User: Which surface of the target, a DUF3253 domain-containing protein from Hyphomicrobiales, does this nanobody cover?

Target: MTSNQSHDPAALRAAILDLLAQKPEGKSISPTEAARSIAGPDEQQWSRLMKPLRAVAIEMAKAGELQILRKNKPANPSDFRGVYRLALPPNDANGSGAS

Starting nanobody: EVQLVESGGGLVQPGGSLRLSCAASGRPISTLIMAWYRQAPGKGRELVAGIFLLGRTKYADSVKGRFTISRDNAKNTLYLQMNSLRPEDTAVYYCVALDTSPLPYNMFNEKNIDYWGQGTLVTVSS

Structure prediction before any mutation:
């Protein structure tokens, strides 16, 4: 059995996507939610993931996979501080069905 | 391109069991969020069970405790173990997959499903 390490960027990306996949349009997650989904409810364990999660979230935002939000507004992924949340990008006019 | 082929459907007595399989091709299922949907005669499609990238699962209330979704990444196959079957479980069961680049909102809205199998019929009848 192959298991992902908790600091593996691919596993962190998958955790973020799994949580976002469960949200209605316009809803966000906190990085704490993502860390807890991997490491469980023990703060000593999940808090160690916060820094690597931030790094993965920044790379995902630069690649267009999500938005980093501060106070419900998009933040520059290359230059932001403080409490943040993650959300899927707004829908594109090029969505399937051509409408 | 992802193709999904279901098997394992058939006729079973109430209280019986069936195991559905879904063979995937084109991409590793480890890169997809996958689920089973069903459509009973004269009704819309409904989510039965889902499995996420890290293996977390979700179930419709009507099947909790009776159905188990699982996957075998090495065989690229998704499963649905259905126990304690009831006549109301009679439906066509669909294997589905959702791409994560990009990931749509409301993944369990059927309009957001990227890939659908052709379905396999399960009939629960005495």
């Amino acid at each position: 059995m192959t298991s992902n390490q908790s600091h593996d960027p691919a596993a962190l990306r998958a955790a973020i996507l799994d949580l976002l996949a469960q949200k209605p349009e316009g809803k966000s997650i906190s990085p704490t939610e993502a860390a807890r989904s991997i490491a469980g409810p023990d703060e000593q364990q999940w808090s160690r993931l916060m820094k690597p999660l931030r790094a993965v979230a920044i790379e995902m935002a630069k690649a267009g996979e999500l938005q980093i939000l501060r106070k419900n507004k998009p933040a520059n992924p290359s230059d932001f501080r403080g409490v943040y949340r993650l959300a899927l990008p707004p829908n594109d006019a090029n969505g399937s069905g051509a409408s | 391109e992802v193709q999904l082929v279901e098997s394992g459907g058939g006729l079973v007595q109430p209280g019986g069991s069936l195991r559905l399989s879904c063979a995937a091709s084109g991409r590793p299922i480890s890169t997809l969020i996958m689920a089973w949907y069903r459509q009973a005669p004269g009704k819309g499609r409904e989510l039965v069970a889902g499995i996420f990238l890290l293996g977390r699962t979700k179930y419709a209330d009507s099947v909790k405790g009776r159905f188990t979704i699982s996957r075998d990444n090495a065989k690229n196959t998704l499963y649905l173990q259905m126990n304690s079957l009831r006549p109301e479980d009679t439906a066509v069961y669909y294997c589905v997959a959702l791409d994560t680049s990009p990931l749509p909102y409301n993944m369990f809205n059927e309009k957001n499903i990227d890939y659908w199998g052709q379905g396999t019929l399960v009939t629960v009848s005495s």

Model: It covers one face of a target helix, from A14 to Q22, and loop residues around E25 and L88. Numbering is sequential along each chain, without an antibody scheme. The structures and binding effects are all computed, so experiments might show something different.

User: Claim: the M107V variant and the starting nanobody bind the target about equally. True or false?

Model: False; the variant is predicted to bind better. In CDR3, both methionine and valine rest against the target's A21, so the contacts don't explain the gain. A shorter, less flexible side chain may cost less to hold in place. This variant becomes the working design.

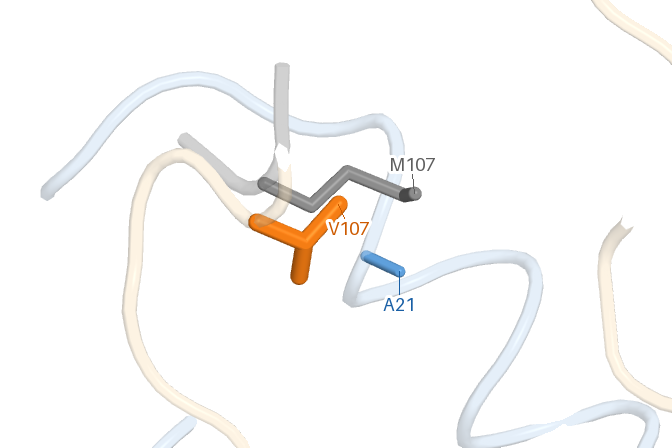
M107V beside target A21, with the old side chain gray, the new one orange and the target blue. Only one of the repeated predictions is pictured each time, with dashes for its possible hydrogen bonds; the text counts only contacts that most of the models share.

User: Describe the change in predicted affinity resulting from L53Y.

Model: Predicted affinity falls sharply. This CDR2 leucine lies against the target's A14, L17 and D18, and its backbone hydrogen-bonds to D18. With tyrosine, no reliable binding arrangement emerges, suggesting that the site is sensitive to side-chain shape. L53 stays.

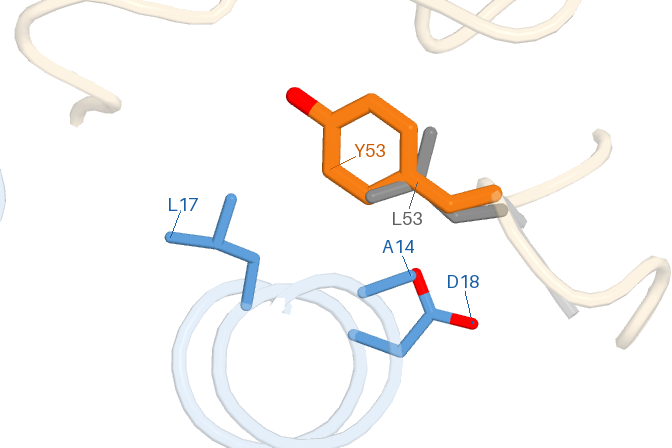
L53Y with target residues A14, L17 and D18.

User: Quick sanity check on F52H: gain, loss, or wash?

Model: A large predicted loss. F52, also in CDR2, covers D18, A21 and Q22 on the target helix, while the histidine variant cannot be placed with confidence. A more polar side chain probably suits this patch poorly. The working design keeps F52.

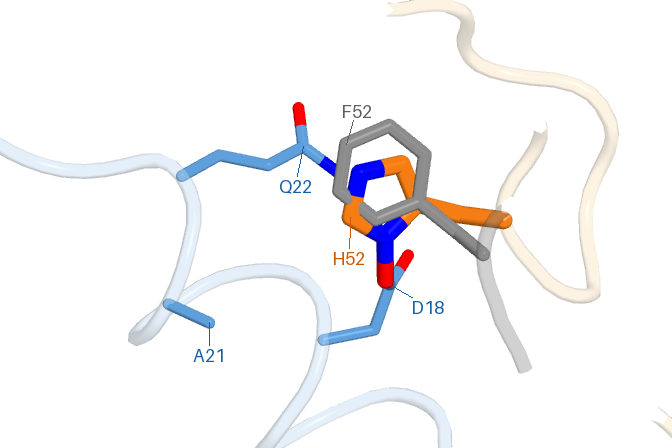
F52H with target residues D18, A21 and Q22.

User: What is the expected binding outcome of L54F?

Model: Probably much weaker binding. L54 in CDR2 touches the target's A14 and A15 and makes a backbone hydrogen bond to D18. The variant's placement is uncertain. Small alanines let a partner approach a helix closely, which may leave too little room for a rigid ring. The replacement is dropped.

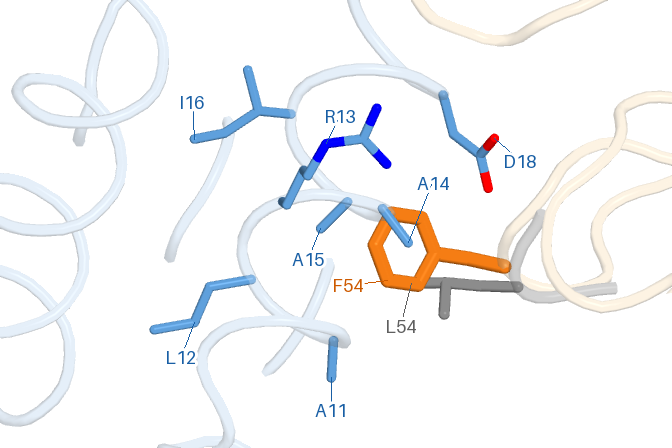
L54F laid onto the working design's pose, near target A14, A15 and D18.

User: Claim: the S101H variant and the working design bind about equally. True or false?

Model: True, about equally in the predictions. Serine and histidine at this CDR3 position both hydrogen-bond to the target's E65. Histidine also leans against it, and the binder's Y105 gains a backbone hydrogen bond to target N91. These additions bring no clear benefit, so S101 stays.

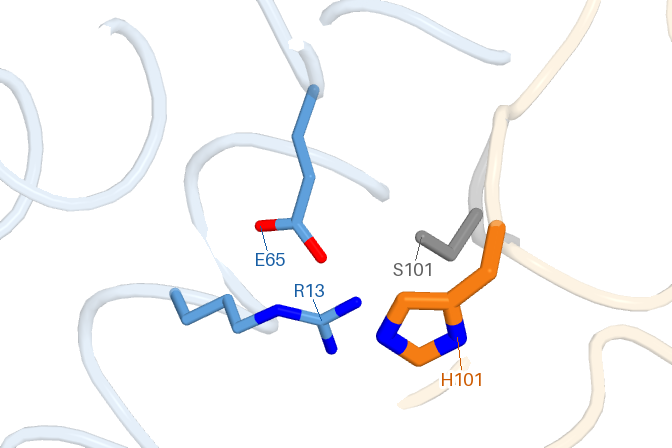
S101H with target residues R13 and E65.

User: How does predicted affinity change with L53V?

Model: It falls steeply. No dependable pose replaces the one in which leucine meets the target's A14, L17 and D18. Valine is hydrophobic too, but shorter and branched nearer the backbone. Since the larger tyrosine also fares badly, leucine's particular reach and shape seem to matter, and it remains.

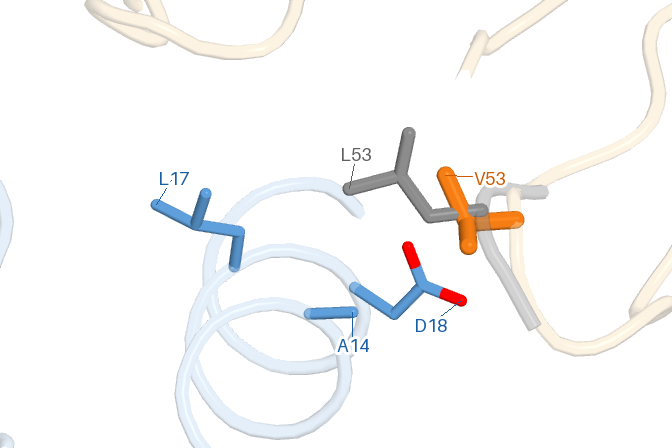
L53V with target residues A14, L17 and D18.

User: Quick check on L103I: gain, loss, or wash?

Model: A heavy predicted loss. In the working design, L103 of CDR3 sits in a hydrophobic patch formed by the target's L17, L20, A21 and L88. The isoleucine variant has no convincing fit. The two side chains are the same size, so the position of the branch is the likely cause. L103 is retained.

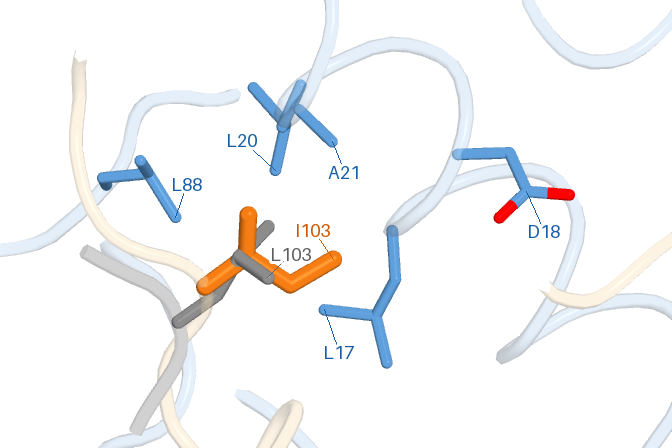
L103I laid onto the working design's pose, near target L17, L20, A21 and L88.

User: What binding outcome is expected from T100E?

Model: Probably greatly diminished binding. T100 in CDR3 hydrogen-bonds to the target's R13. Glutamate looks like a natural partner for arginine, yet the variant yields no trustworthy complex. It may be too long for the space, or its charge may be poorly placed. Threonine stays.

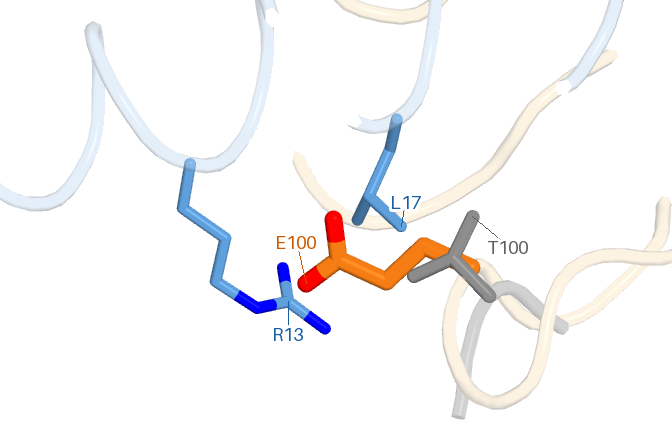
T100E laid onto the working design's pose, near target R13 and L17.

User: Claim: the S101W variant binds about as well as the working design. True or false?

Model: False; it is predicted to bind far worse. Serine hydrogen-bonds to the target's E65, whereas the tryptophan variant cannot be positioned reliably. Histidine is tolerated here, so the larger, less polar double ring may be more than the site can accommodate. S101 is kept.

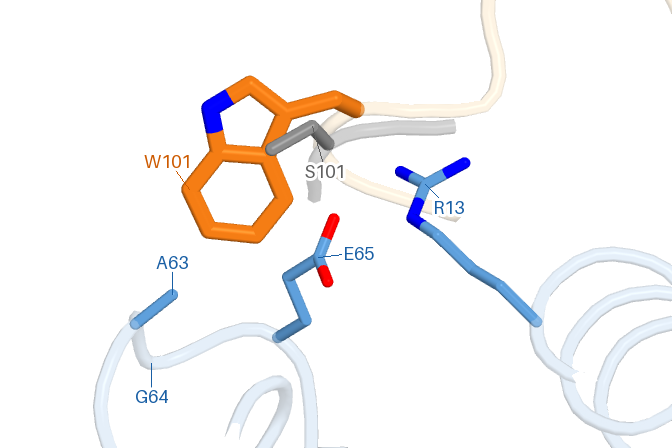
S101W with target residues R13, A63, G64 and E65.

User: Describe what V107W does to predicted affinity.

Model: Predicted affinity drops a long way. Valine touches the target's A21, and with tryptophan the binding arrangement becomes uncertain. Valine also outranks methionine, which suggests that this spot favors a compact side chain. V107 carries forward.

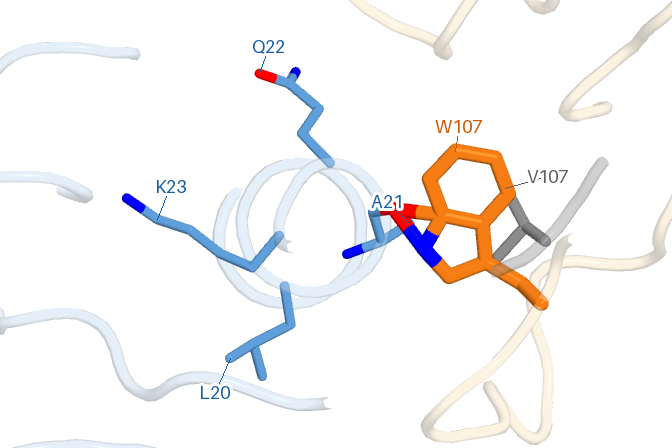
V107W with target residues L20, A21, Q22 and K23.

User: Is P102R a gain, a loss, or a wash?

Model: A predicted gain. Neither proline nor arginine at this CDR3 position keeps a consistent contact with the target, but their neighbors' contacts shift. The binder's Y105 now touches target K23 and P24 and hydrogen-bonds to the backbone of K27. Meanwhile, binder S101 loses its bond to target E65, and binder L103 loses touch with target L88. Removing proline's backbone constraint may let the loop settle differently, though the added charge could also matter. P102R joins the working design.

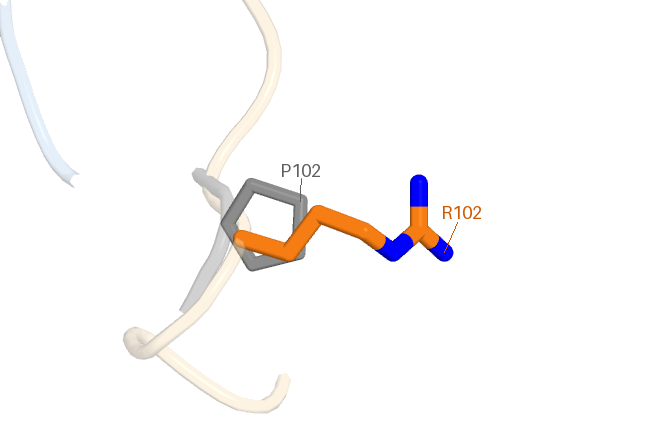
P102R, with no target residue close enough to be drawn.

User: What is the expected binding outcome of Y105R?

Model: Probably improved binding. This CDR3 tyrosine lies along target residues K23 to K27 and L88, hydrogen-bonding to the backbones of K27 and L88. Arginine keeps contact with the target's E25, G26 and L88 and extends to P89 and P90. It hydrogen-bonds to the backbones of L88 and P89, while its own backbone bonds to target N91. The binder's L103 also regains target L88 and gives up A21.

Arginine's length and hydrogen-bond donors plausibly suit the exposed backbone carbonyls of this target loop. The replacement is adopted.

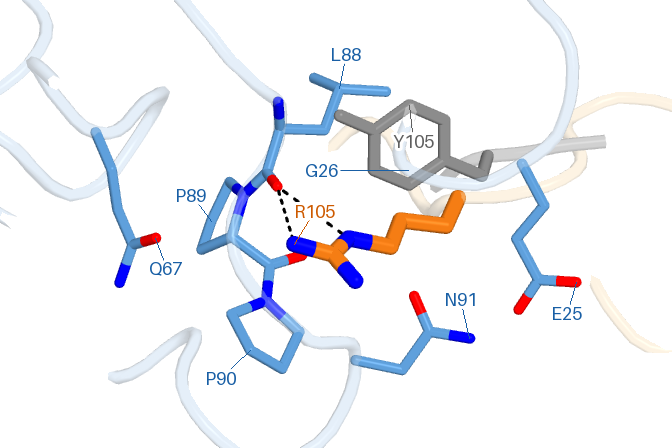
Y105R with target residues including E25, G26, L88, P89, P90 and N91.

User: Claim: the F52L variant and the working design bind about equally. True or false?

Model: True, as modelled. Leucine keeps phenylalanine's contacts with the target's D18 and Q22 but not A21, and binder T100 gains a hydrogen bond to target R13. Set beside the histidine result, this suggests that hydrophobicity matters more here than an aromatic ring. F52 stays.

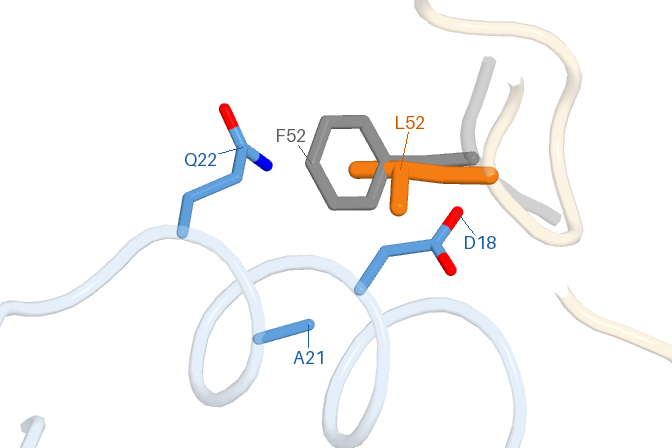
F52L with target residues D18, A21 and Q22.

User: Describe the change in predicted affinity resulting from R56E.

Model: Predicted affinity holds steady. R56 in CDR2 hydrogen-bonds to the target's Q22, which glutamate only grazes. Losing the bond and reversing the charge make little difference, so this contact appears dispensable. The working design keeps R56.

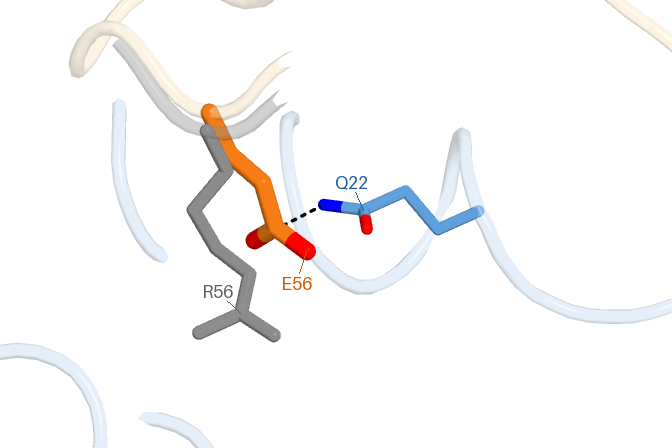
R56E with target residue Q22.

User: Quick sanity check on N106S: gain, loss, or wash?

Model: A predicted wash. N106 in CDR3 rests against the target's E25, and the shorter serine hardly reaches it. That contact probably contributes little. N106 remains.

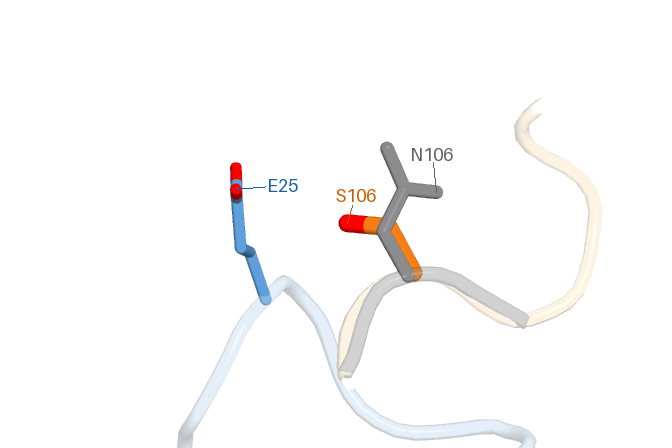
N106S with target residue E25.

User: What binding outcome is expected from I33L?

Model: Probably unchanged binding. Either side chain at this CDR1 position merely brushes the target's D18 and A21, which may be why branching matters little here. Binder T100 gains a hydrogen bond to target R13, and binder R105 comes to rest against target N91, without a clear advantage. I33 stays.

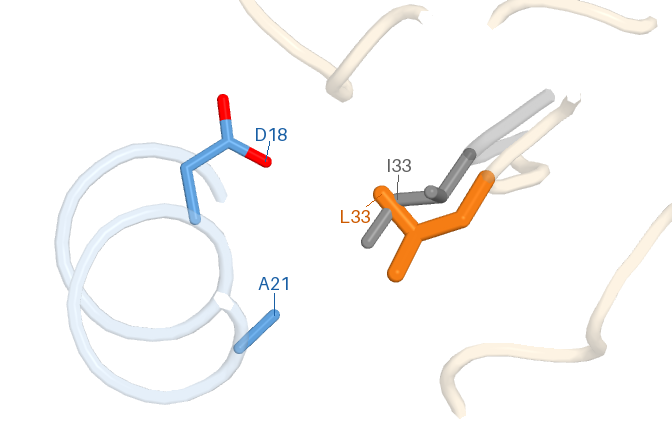
I33L with target residues D18 and A21.

User: Which design ranks best overall?

Model: The M107V/P102R/Y105R variant. It is predicted to bind far better than the starting nanobody, and its interface is modelled with confidence.

Its sequence: EVQLVESGGGLVQPGGSLRLSCAASGRPISTLIMAWYRQAPGKGRELVAGIFLLGRTKYADSVKGRFTISRDNAKNTLYLQMNSLRPEDTAVYYCVALDTSRLPRNVFNEKNIDYWGQGTLVTVSS

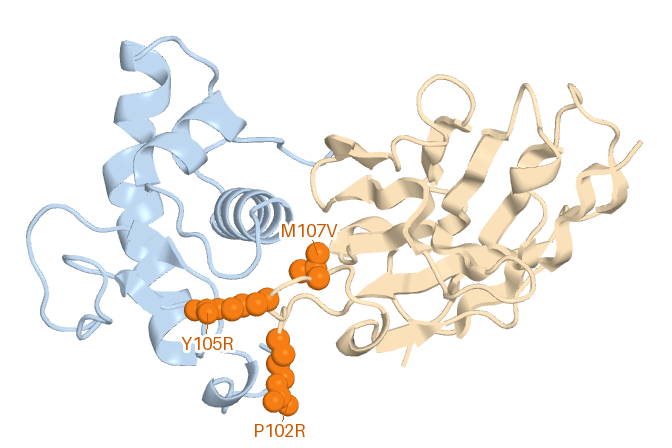
The whole final complex, with the target pale blue, the binder pale orange and the M107V/P102R/Y105R side chains as orange spheres.

User: So what does this target want from a binder?

Model: The predictions favor closely fitted hydrophobic side chains against the target helix: leucines at binder positions 53, 54 and 103, phenylalanine or leucine at 52, and a compact valine at 107. The backbones of 53 and 54 also hydrogen-bond to target D18. In CDR3, the predictions prefer arginine at 105, bonding to the target backbone at L88 and P89, and arginine over proline at 102, probably for an indirect reason. They favor keeping threonine at 100 and accept serine or histidine at 101, while binder positions 33, 56 and 106 each tolerate the one replacement tried.

They argue against bulky aromatics at binder positions 53, 54 and 107, tryptophan at 101, histidine at 52 and glutamate at 100. Even the conservative-looking L53V and L103I are strongly disfavored, so shape appears to count as much as hydrophobicity on this surface.